# A nanobody against a DUF4376 domain-containing protein

The target was a DUF4376 domain-containing protein from Eubacteriales.

Target sequence: MVKARFSESQQPVKIIENGDMVTVFICLNGVEKTDENAFEESSTSYIEYDYNEFVEEKSLLDMDDLNSNPENYLNYIVNPELDKLKNEKIVESKTLLAEYLSFHPLFSKAKYKEGRYYTVTEEKQRQLTSKMAMYNIYSQQSLSYSLLKWNDVGNICEDWTVEELTKLAMEIDAYVTPLVEKQQAYEKMVQKVSNIEEFNMIGNLVFE

Starting nanobody, numbered sequentially rather than by an antibody scheme: EVQLVESGGGLVQAGGSLRLSCVASGITVRLSALAWYRQPPGNERDWVATIVGLMTFYADSVKGRFTVSRDNAKNTLYLQMNSLEPEDTATYYCWDNEGNIWGQGTLVTVSS

Predicted complex (target, then binder):
């Protein structure tokens, strides 16, 4: 079950037949809402529903029950075992990315000519983004930012210039982006799997 | 909550060996960048060794004598110290790079 919004009210159940298959749309518990924006002179109204959408074999559904008790189908899943396996594989692939980043720090000459190694974990990436954002905010206020501190692997933090940290940030982006894109492509591939036989053939995400 | 607990220090004669341990909780040692530091009596803490991924790094003064390693099943960092010299006398600390967390230290005394 998800939330969905529409400009107009919807039927509780909508069924579209195509041969032996049906596409089912369920819209329940509609609530009118207003999208208010402090910078606009007008607001937009919509209706938000508890929603489900699925394609199923007509023979597997009790159509009378569906029309009479649609609330029982808000959480209906066409192939729940396959859906579970796909979700577990996707979670695993995200974990593999995080572990790969933890295990492979980046070599950079951004601060030292001989080069040092820098961790590129999600936490360190988040910290770097936050520092660069705060530097920009302070600069827009004509204020200096004294918290441009960073560290290479194994050493405590030291002072960095914005030029040095910007160079490192660009190098981290170039290093990490292809890895993230590979995991996202793997996730999309898993989402397209339609049966257990296909699932057993997809293999594991590898970064090497 | 990250905690690091060092052990294995003691009194040893010059030329001897010791293995220090650092048991971690709140982090996964396999995935962490970890380091050993030491503080000689009356001096600042000095970097000794670092482990991250498959890489190890050593201070010049300990290269070839000390080995940093880990046991992932025990979530424990080790420092194997061989051919100990009196100048290795210090309190030894493990340190978590990302969290900036120190252990309480373990004292190593090397006698001549």

All structures and effects on binding described here were computed, not measured, and may be mistaken.

## 1. A35K + T50S

In the binder, A35 of CDR1 only grazed target G154, while T50 of CDR2 rested against target V153 and G154. With A35K + T50S, the nanobody was predicted to be a far weaker binder than the parent sequence, and both mutations were dropped.

No reliable pose emerged. A long, charged lysine may have found no room beside the target loop, and serine lacks the methyl group that threonine offers for packing, but their effects could not be separated.

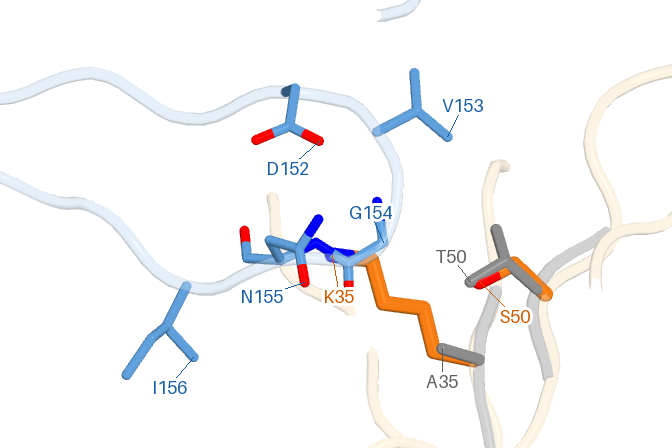
A35K + T50S near target V153 and G154, overlaid on the parent pose, with old side chains gray, new ones orange and target residues blue. Throughout, dashed lines are the polar contacts of just the one model drawn; only those that persist from model to model count as bonds in the text.

## 2. T50L + N97E

Binder T50 lay against target V153 and G154, and N97 of CDR3 hydrogen-bonded to target N151 and the backbone of G154. The predicted effect of T50L + N97E was a much looser hold, so the parent sequence stayed.

The complex could not be modelled with confidence. Asparagine can both donate and accept hydrogen bonds, whereas glutamate only accepts them and would bring negative charge near target D152. The larger leucine could also have been responsible.

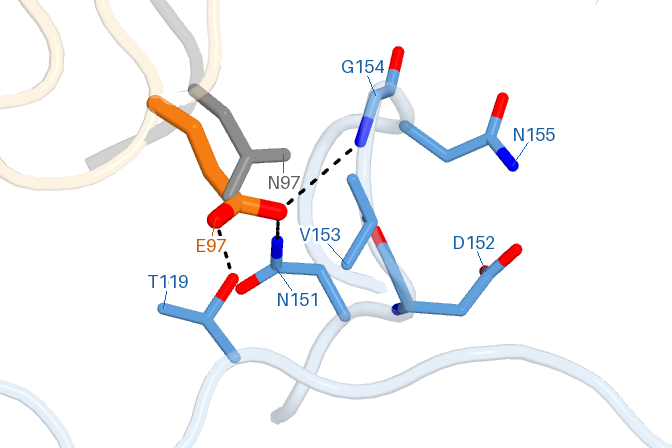
N97E beside target N151, D152 and G154.

## 3. G53N + L54T

These CDR2 positions faced target F103, which binder G53 brushed and L54 packed against. By prediction, G53N + L54T strongly disfavored complex formation, and the pair was discarded.

The binder had no dependable placement. Threonine offers an aromatic ring less nonpolar surface than leucine does, and replacing glycine may have strained the loop. Either could explain the loss.

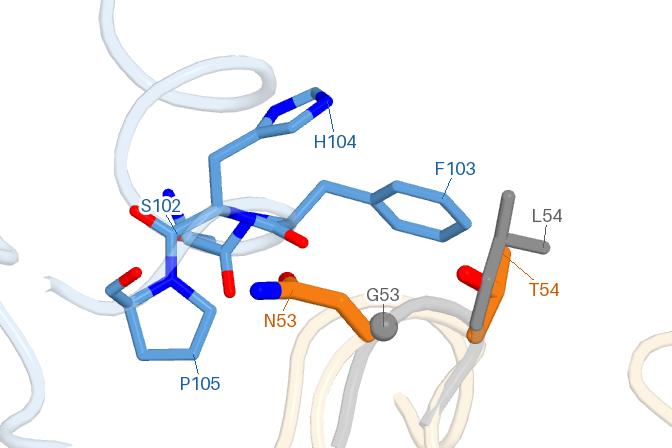
G53N + L54T near target S102 and F103, superimposed on the parent pose.

## 4. N100D

Binder N100, in CDR3, had no persistent contact with the target. What followed from N100D was essentially no net effect on predicted binding, and asparagine was retained.

The aspartate made no lasting contact either. The added charge probably remained in solvent, where it mattered little.

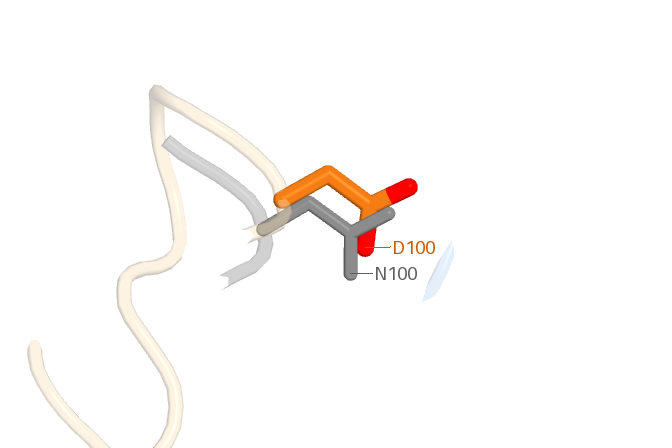
N100D, with no target residue close enough to be drawn.

## 5. E98D

Binder E98, in CDR3, hydrogen-bonded to target T121 and lay against target E123 and K124. With E98D, the modelled hold on the target tightened greatly, and this design became the parent sequence.

D98 hydrogen-bonded to both target T119 and T121, packed against T119 and K124, and made a backbone hydrogen bond to Q127. The contact with E123 disappeared. Elsewhere, binder R30 and L31 gained packing against target F103. Removing one methylene probably placed the carboxylate better between the threonine hydroxyls and eased repulsion from E123, while keeping negative charge near K124.

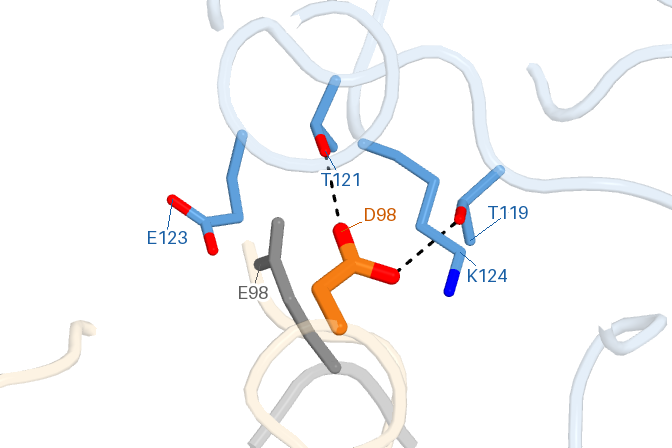
E98D among target T119, T121, E123 and K124.

## 6. T50I + D98F

Binder T50 contacted target V153 and G154, while D98 held its hydrogen bonds to target T119, T121 and Q127. The design carrying T50I + D98F was computed to bind far more weakly than the parent sequence and was set aside.

Its pose was uncertain. A phenyl ring cannot accept the threonines' hydrogen bonds as a carboxylate does, which made D98F the likelier cause, although this design alone could not clear T50I.

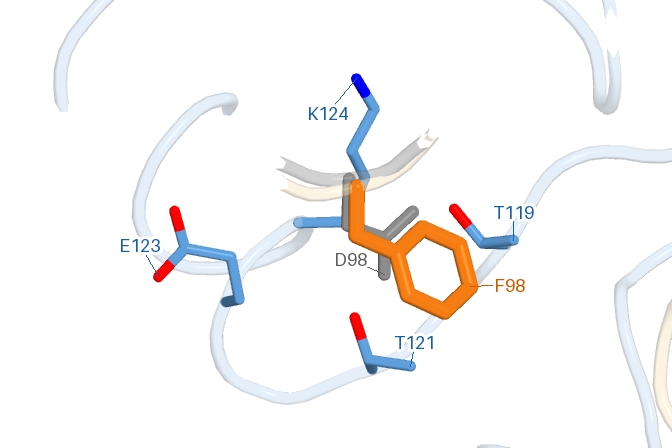
D98F near target T119, T121 and K124, overlaid on the parent pose.

## 7. V52Y

Binder V52, in CDR2, nestled against target P105 and V153. The computed effect of V52Y was a much looser grip, and valine was kept.

Tyrosine still touched both residues, but the neighboring binder positions suffered: L54 lost its packing with target F103, M55 with P105, and F57 with Y117. The large ring probably acted as a wedge, preserving its own contacts while lifting the rest of CDR2 away.

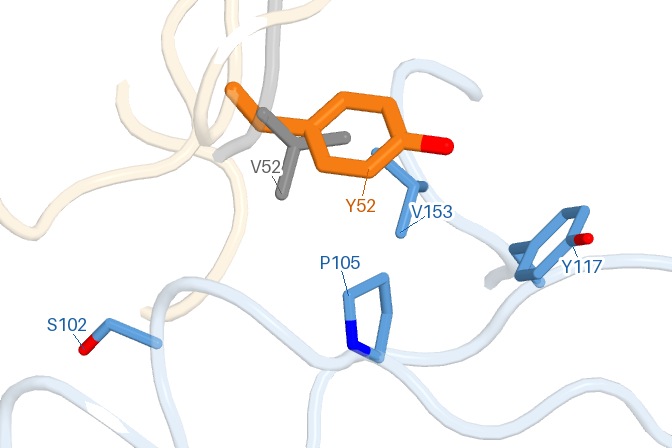
V52Y beside target P105, Y117 and V153.

## 8. D98P

Binder D98 engaged target T119 and T121 through its side chain and Q127 through its backbone. D98P was predicted to disfavor complex formation severely and was not carried forward.

No convincing complex was obtained. Proline removes the carboxylate and the backbone NH and also restricts the loop's shape. With only one position altered, the result pointed to residue 98 as an anchor of the interface.

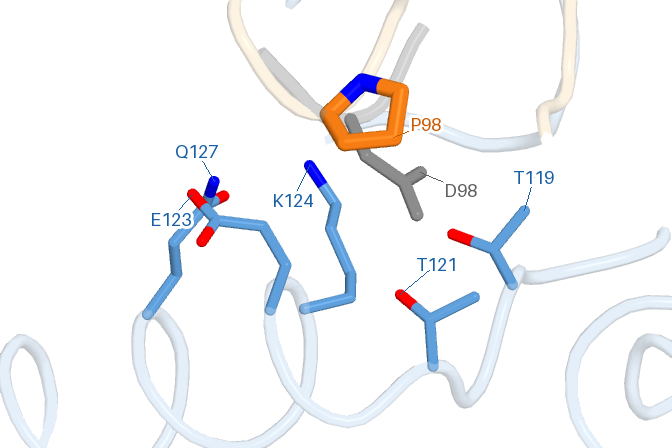
D98P near target T119, T121 and Q127, placed on the parent pose.

## 9. F57W

Binder F57, in CDR2, leaned against target Y117. When it was changed by F57W, no appreciable effect on predicted binding followed, and the parent sequence was unchanged.

Tryptophan packed against the same tyrosine and found no further partner. The site apparently had space for a larger aromatic ring but offered no reward for it.

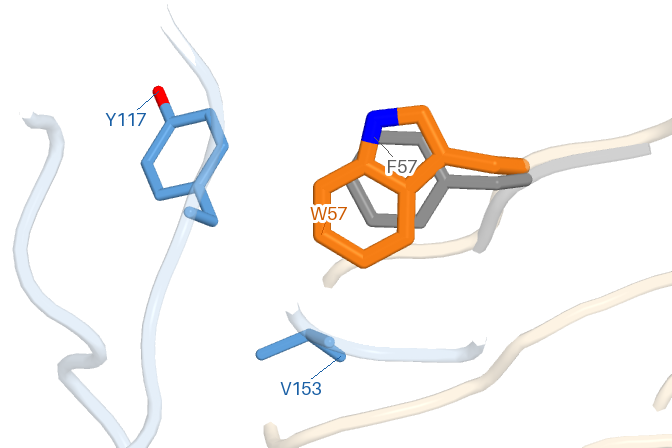
F57W beside target Y117 and V153.

## 10. L31R + T50I

Binder L31, in CDR1, packed against target E99, S102 and F103, and T50 against target V153 and G154. With L31R + T50I, the predicted hold loosened, and neither mutation was adopted.

Isoleucine preserved the contacts of position 50. Arginine packed only against E99 and formed no salt bridge with it, despite the opposite charges. A second positive charge beside binder R30 may have been unhelpful, though the contacts did not settle which mutation was at fault. Since a pose survived here with T50I, D98F looked more clearly responsible for the outcome of design 6.

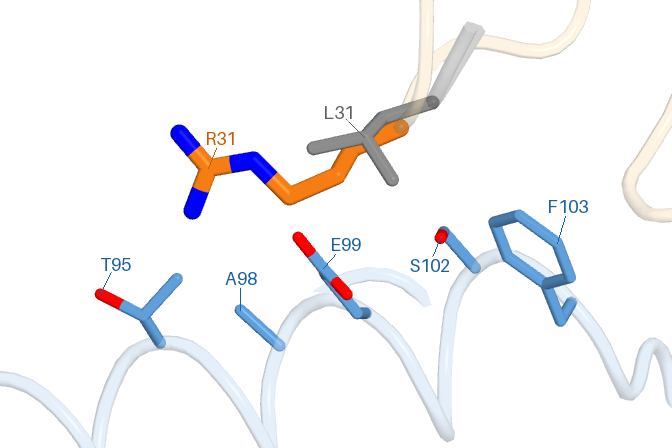
L31R facing target E99, S102 and F103.

## 11. R30H + L31I

Binder R30, in CDR1, formed a salt bridge with target E99 and packed against F103, while its neighbor L31 touched target E99, S102 and F103. The nanobody with R30H + L31I was predicted to bind about as well as the parent sequence, which was retained.

Histidine lost the salt bridge and only skimmed F103, and isoleucine kept E99 and S102 but not F103. That these losses cost so little suggested that this part of CDR1, salt bridge included, contributed only modestly.

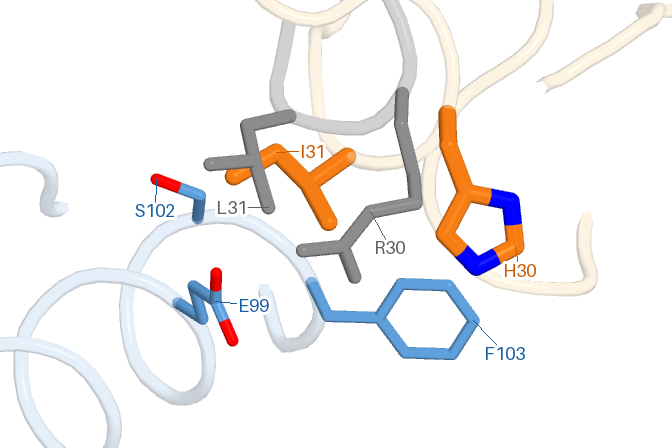
R30H + L31I near target E99, S102 and F103.

## 12. L31N + L54Y

Binder L31 lay against target E99, S102 and F103, and L54 met the same F103 from CDR2. The predicted effect of L31N + L54Y was a tighter hold, and both mutations passed into the parent sequence.

N31 kept only glancing contact with the three residues, while Y54 packed against F103. An aromatic partner may have suited the phenylalanine better than leucine did, and a small polar amide may have been comfortable near E99 and S102. Neither mutation was tested alone, so the gain belonged to the pair.

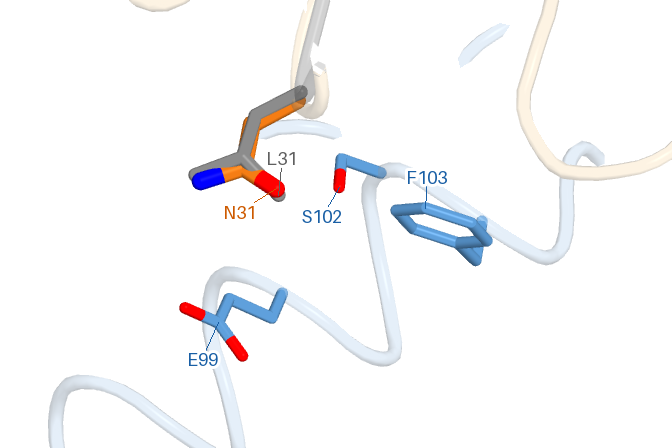
L31N beside target E99, S102 and F103.

## 13. D98S

The carboxylate of binder D98 bridged target T119 and T121, close to K124. According to the prediction, D98S weighed heavily against complex formation, so aspartate stayed.

The design yielded no trustworthy pose. Serine is small and polar, but its single neutral hydroxyl probably could not replace two charged oxygens. Polarity alone seemed insufficient here.

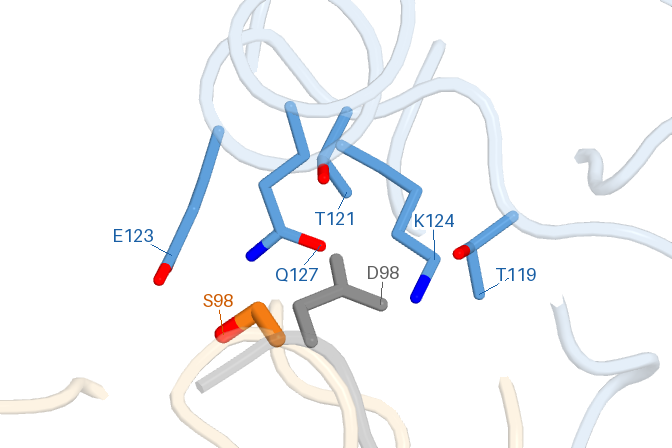
D98S near target T119, T121 and K124, superimposed on the parent pose.

## 14. A33L + G53A

Binder A33, in CDR1, made only faint contact with target T119 and V153, as did G53 with target S102 and F103. What followed from A33L + G53A was a large impairment of predicted binding, and the pair was dropped.

The binder's position on the target became uncertain. Faint contact need not mean spare room: these residues may have fitted because they were small. Leucine could have crowded the interface, or alanine could have disturbed a turn that needed glycine.

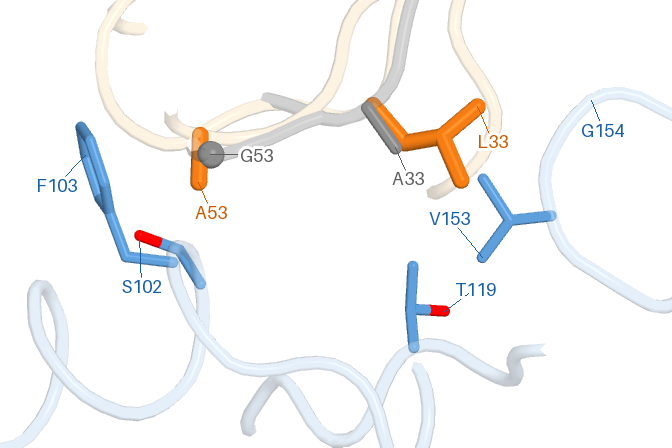
A33L + G53A near target S102, F103, T119 and V153, overlaid on the parent pose.

## 15. R30W + G53F

Binder R30 paired with target E99 and lay against F103, while G53 sat just within reach of target S102 and F103. With R30W + G53F, the computed hold loosened sharply, and the parent sequence stood.

No pose could be assigned with confidence. Loss of the salt bridge was an unlikely explanation by itself, since design 11 had tolerated it. More plausibly, the bulk of one or both rings was excessive, particularly where glycine had been.

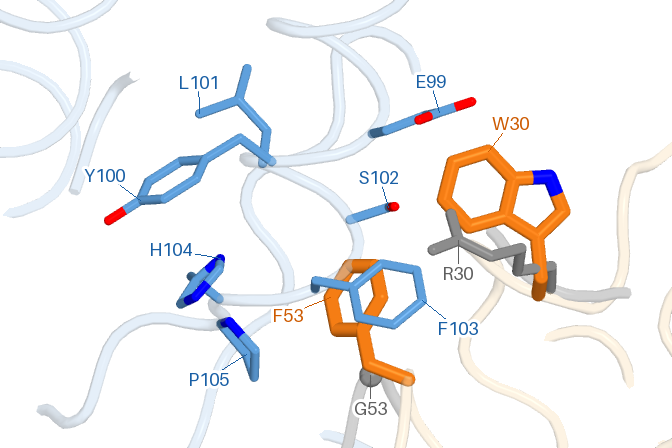
R30W + G53F near target E99, S102 and F103, placed on the parent pose.

## 16. A33N

The methyl group of binder A33 lay at the edge of contact with target T119 and V153. The A33N design was expected to be a far weaker binder than the parent sequence and was not kept.

Again there was no reliable pose, this time from a single mutation. Polar asparagine here and nonpolar leucine in design 14 both accompanied large losses, suggesting that size was the limiting property at position 33.

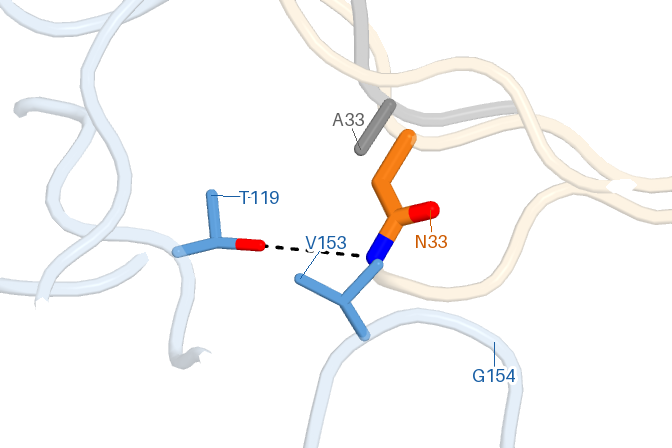
A33N beside target T119, V153 and G154.

## 17. F57M + D98R

Binder F57 packed against target Y117, and D98 hydrogen-bonded to target T119, T121 and Q127. The modelled effect of F57M + D98R was a much looser hold, and both mutations were discarded.

The complex was poorly defined. Arginine put a long, positive side chain near target K124, where a short acid had fitted. Given the other results at position 98, this probably sufficed, and the effect of methionine remained unknown.

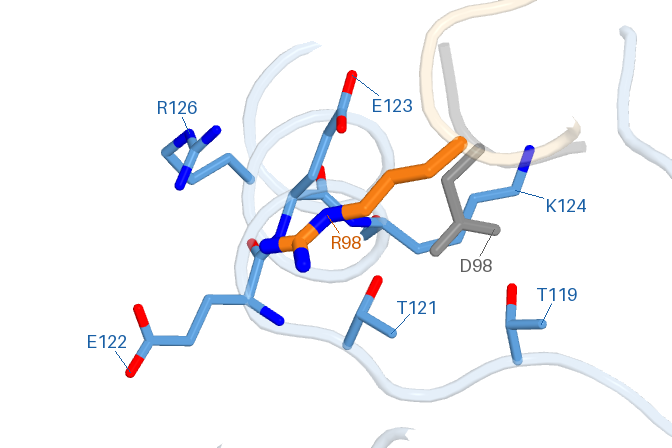
D98R near target T119, T121, E123 and K124, overlaid on the parent pose.

## The final design and what the target wants

The best design carried L31N + L54Y + E98D. It had a confidently modelled interface and was predicted to bind far better than the starting nanobody.

Final sequence: EVQLVESGGGLVQAGGSLRLSCVASGITVRNSALAWYRQPPGNERDWVATIVGYMTFYADSVKGRFTVSRDNAKNTLYLQMNSLEPEDTATYYCWDNDGNIWGQGTLVTVSS

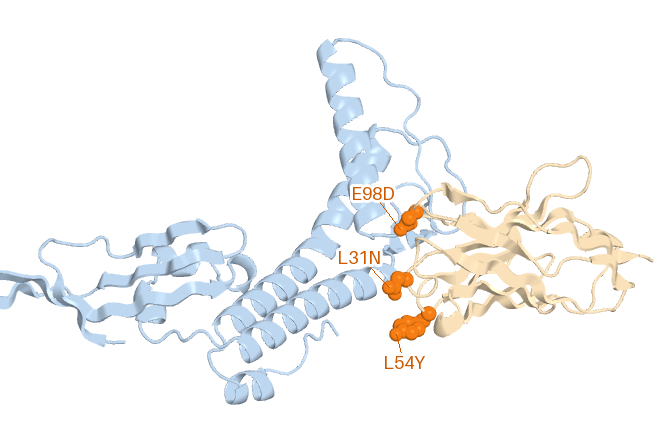
The whole final complex, with the target pale blue, the binder pale orange and the side chains that differ from the start shown as orange spheres.

The predictions favored, above all, a short acid at binder position 98, hydrogen-bonded to target T119 and T121 beside K124. Glutamate served much less well, and every design without an acid there lost a reliable pose.

The target loop from N151 to I156 received both polar and nonpolar contacts. Binder N97 hydrogen-bonded to N151 and the G154 backbone, and Y37 to the backbone of G154 and I156. Binder W95 covered target G154 to I156, W102 added packing against I156, and T50 rested on G154. None of these binder residues was mutated alone, so their importance was inferred mainly from the modelled structure.

Against target F103, P105, Y117 and V153, the predictions favored a closely fitted, largely nonpolar CDR2: compact valine at binder position 52, methionine at 55, and phenylalanine or tryptophan at 57. Tyrosine at 54 was favored in combination with asparagine at 31. The salt bridge from binder R30 to target E99 appeared dispensable.

The predictions argued against removing the carboxylate at binder position 98, placing a bulky ring at 52, or enlarging A33. They also suggested leaving G53 and A35 small, although those were only tested alongside other mutations.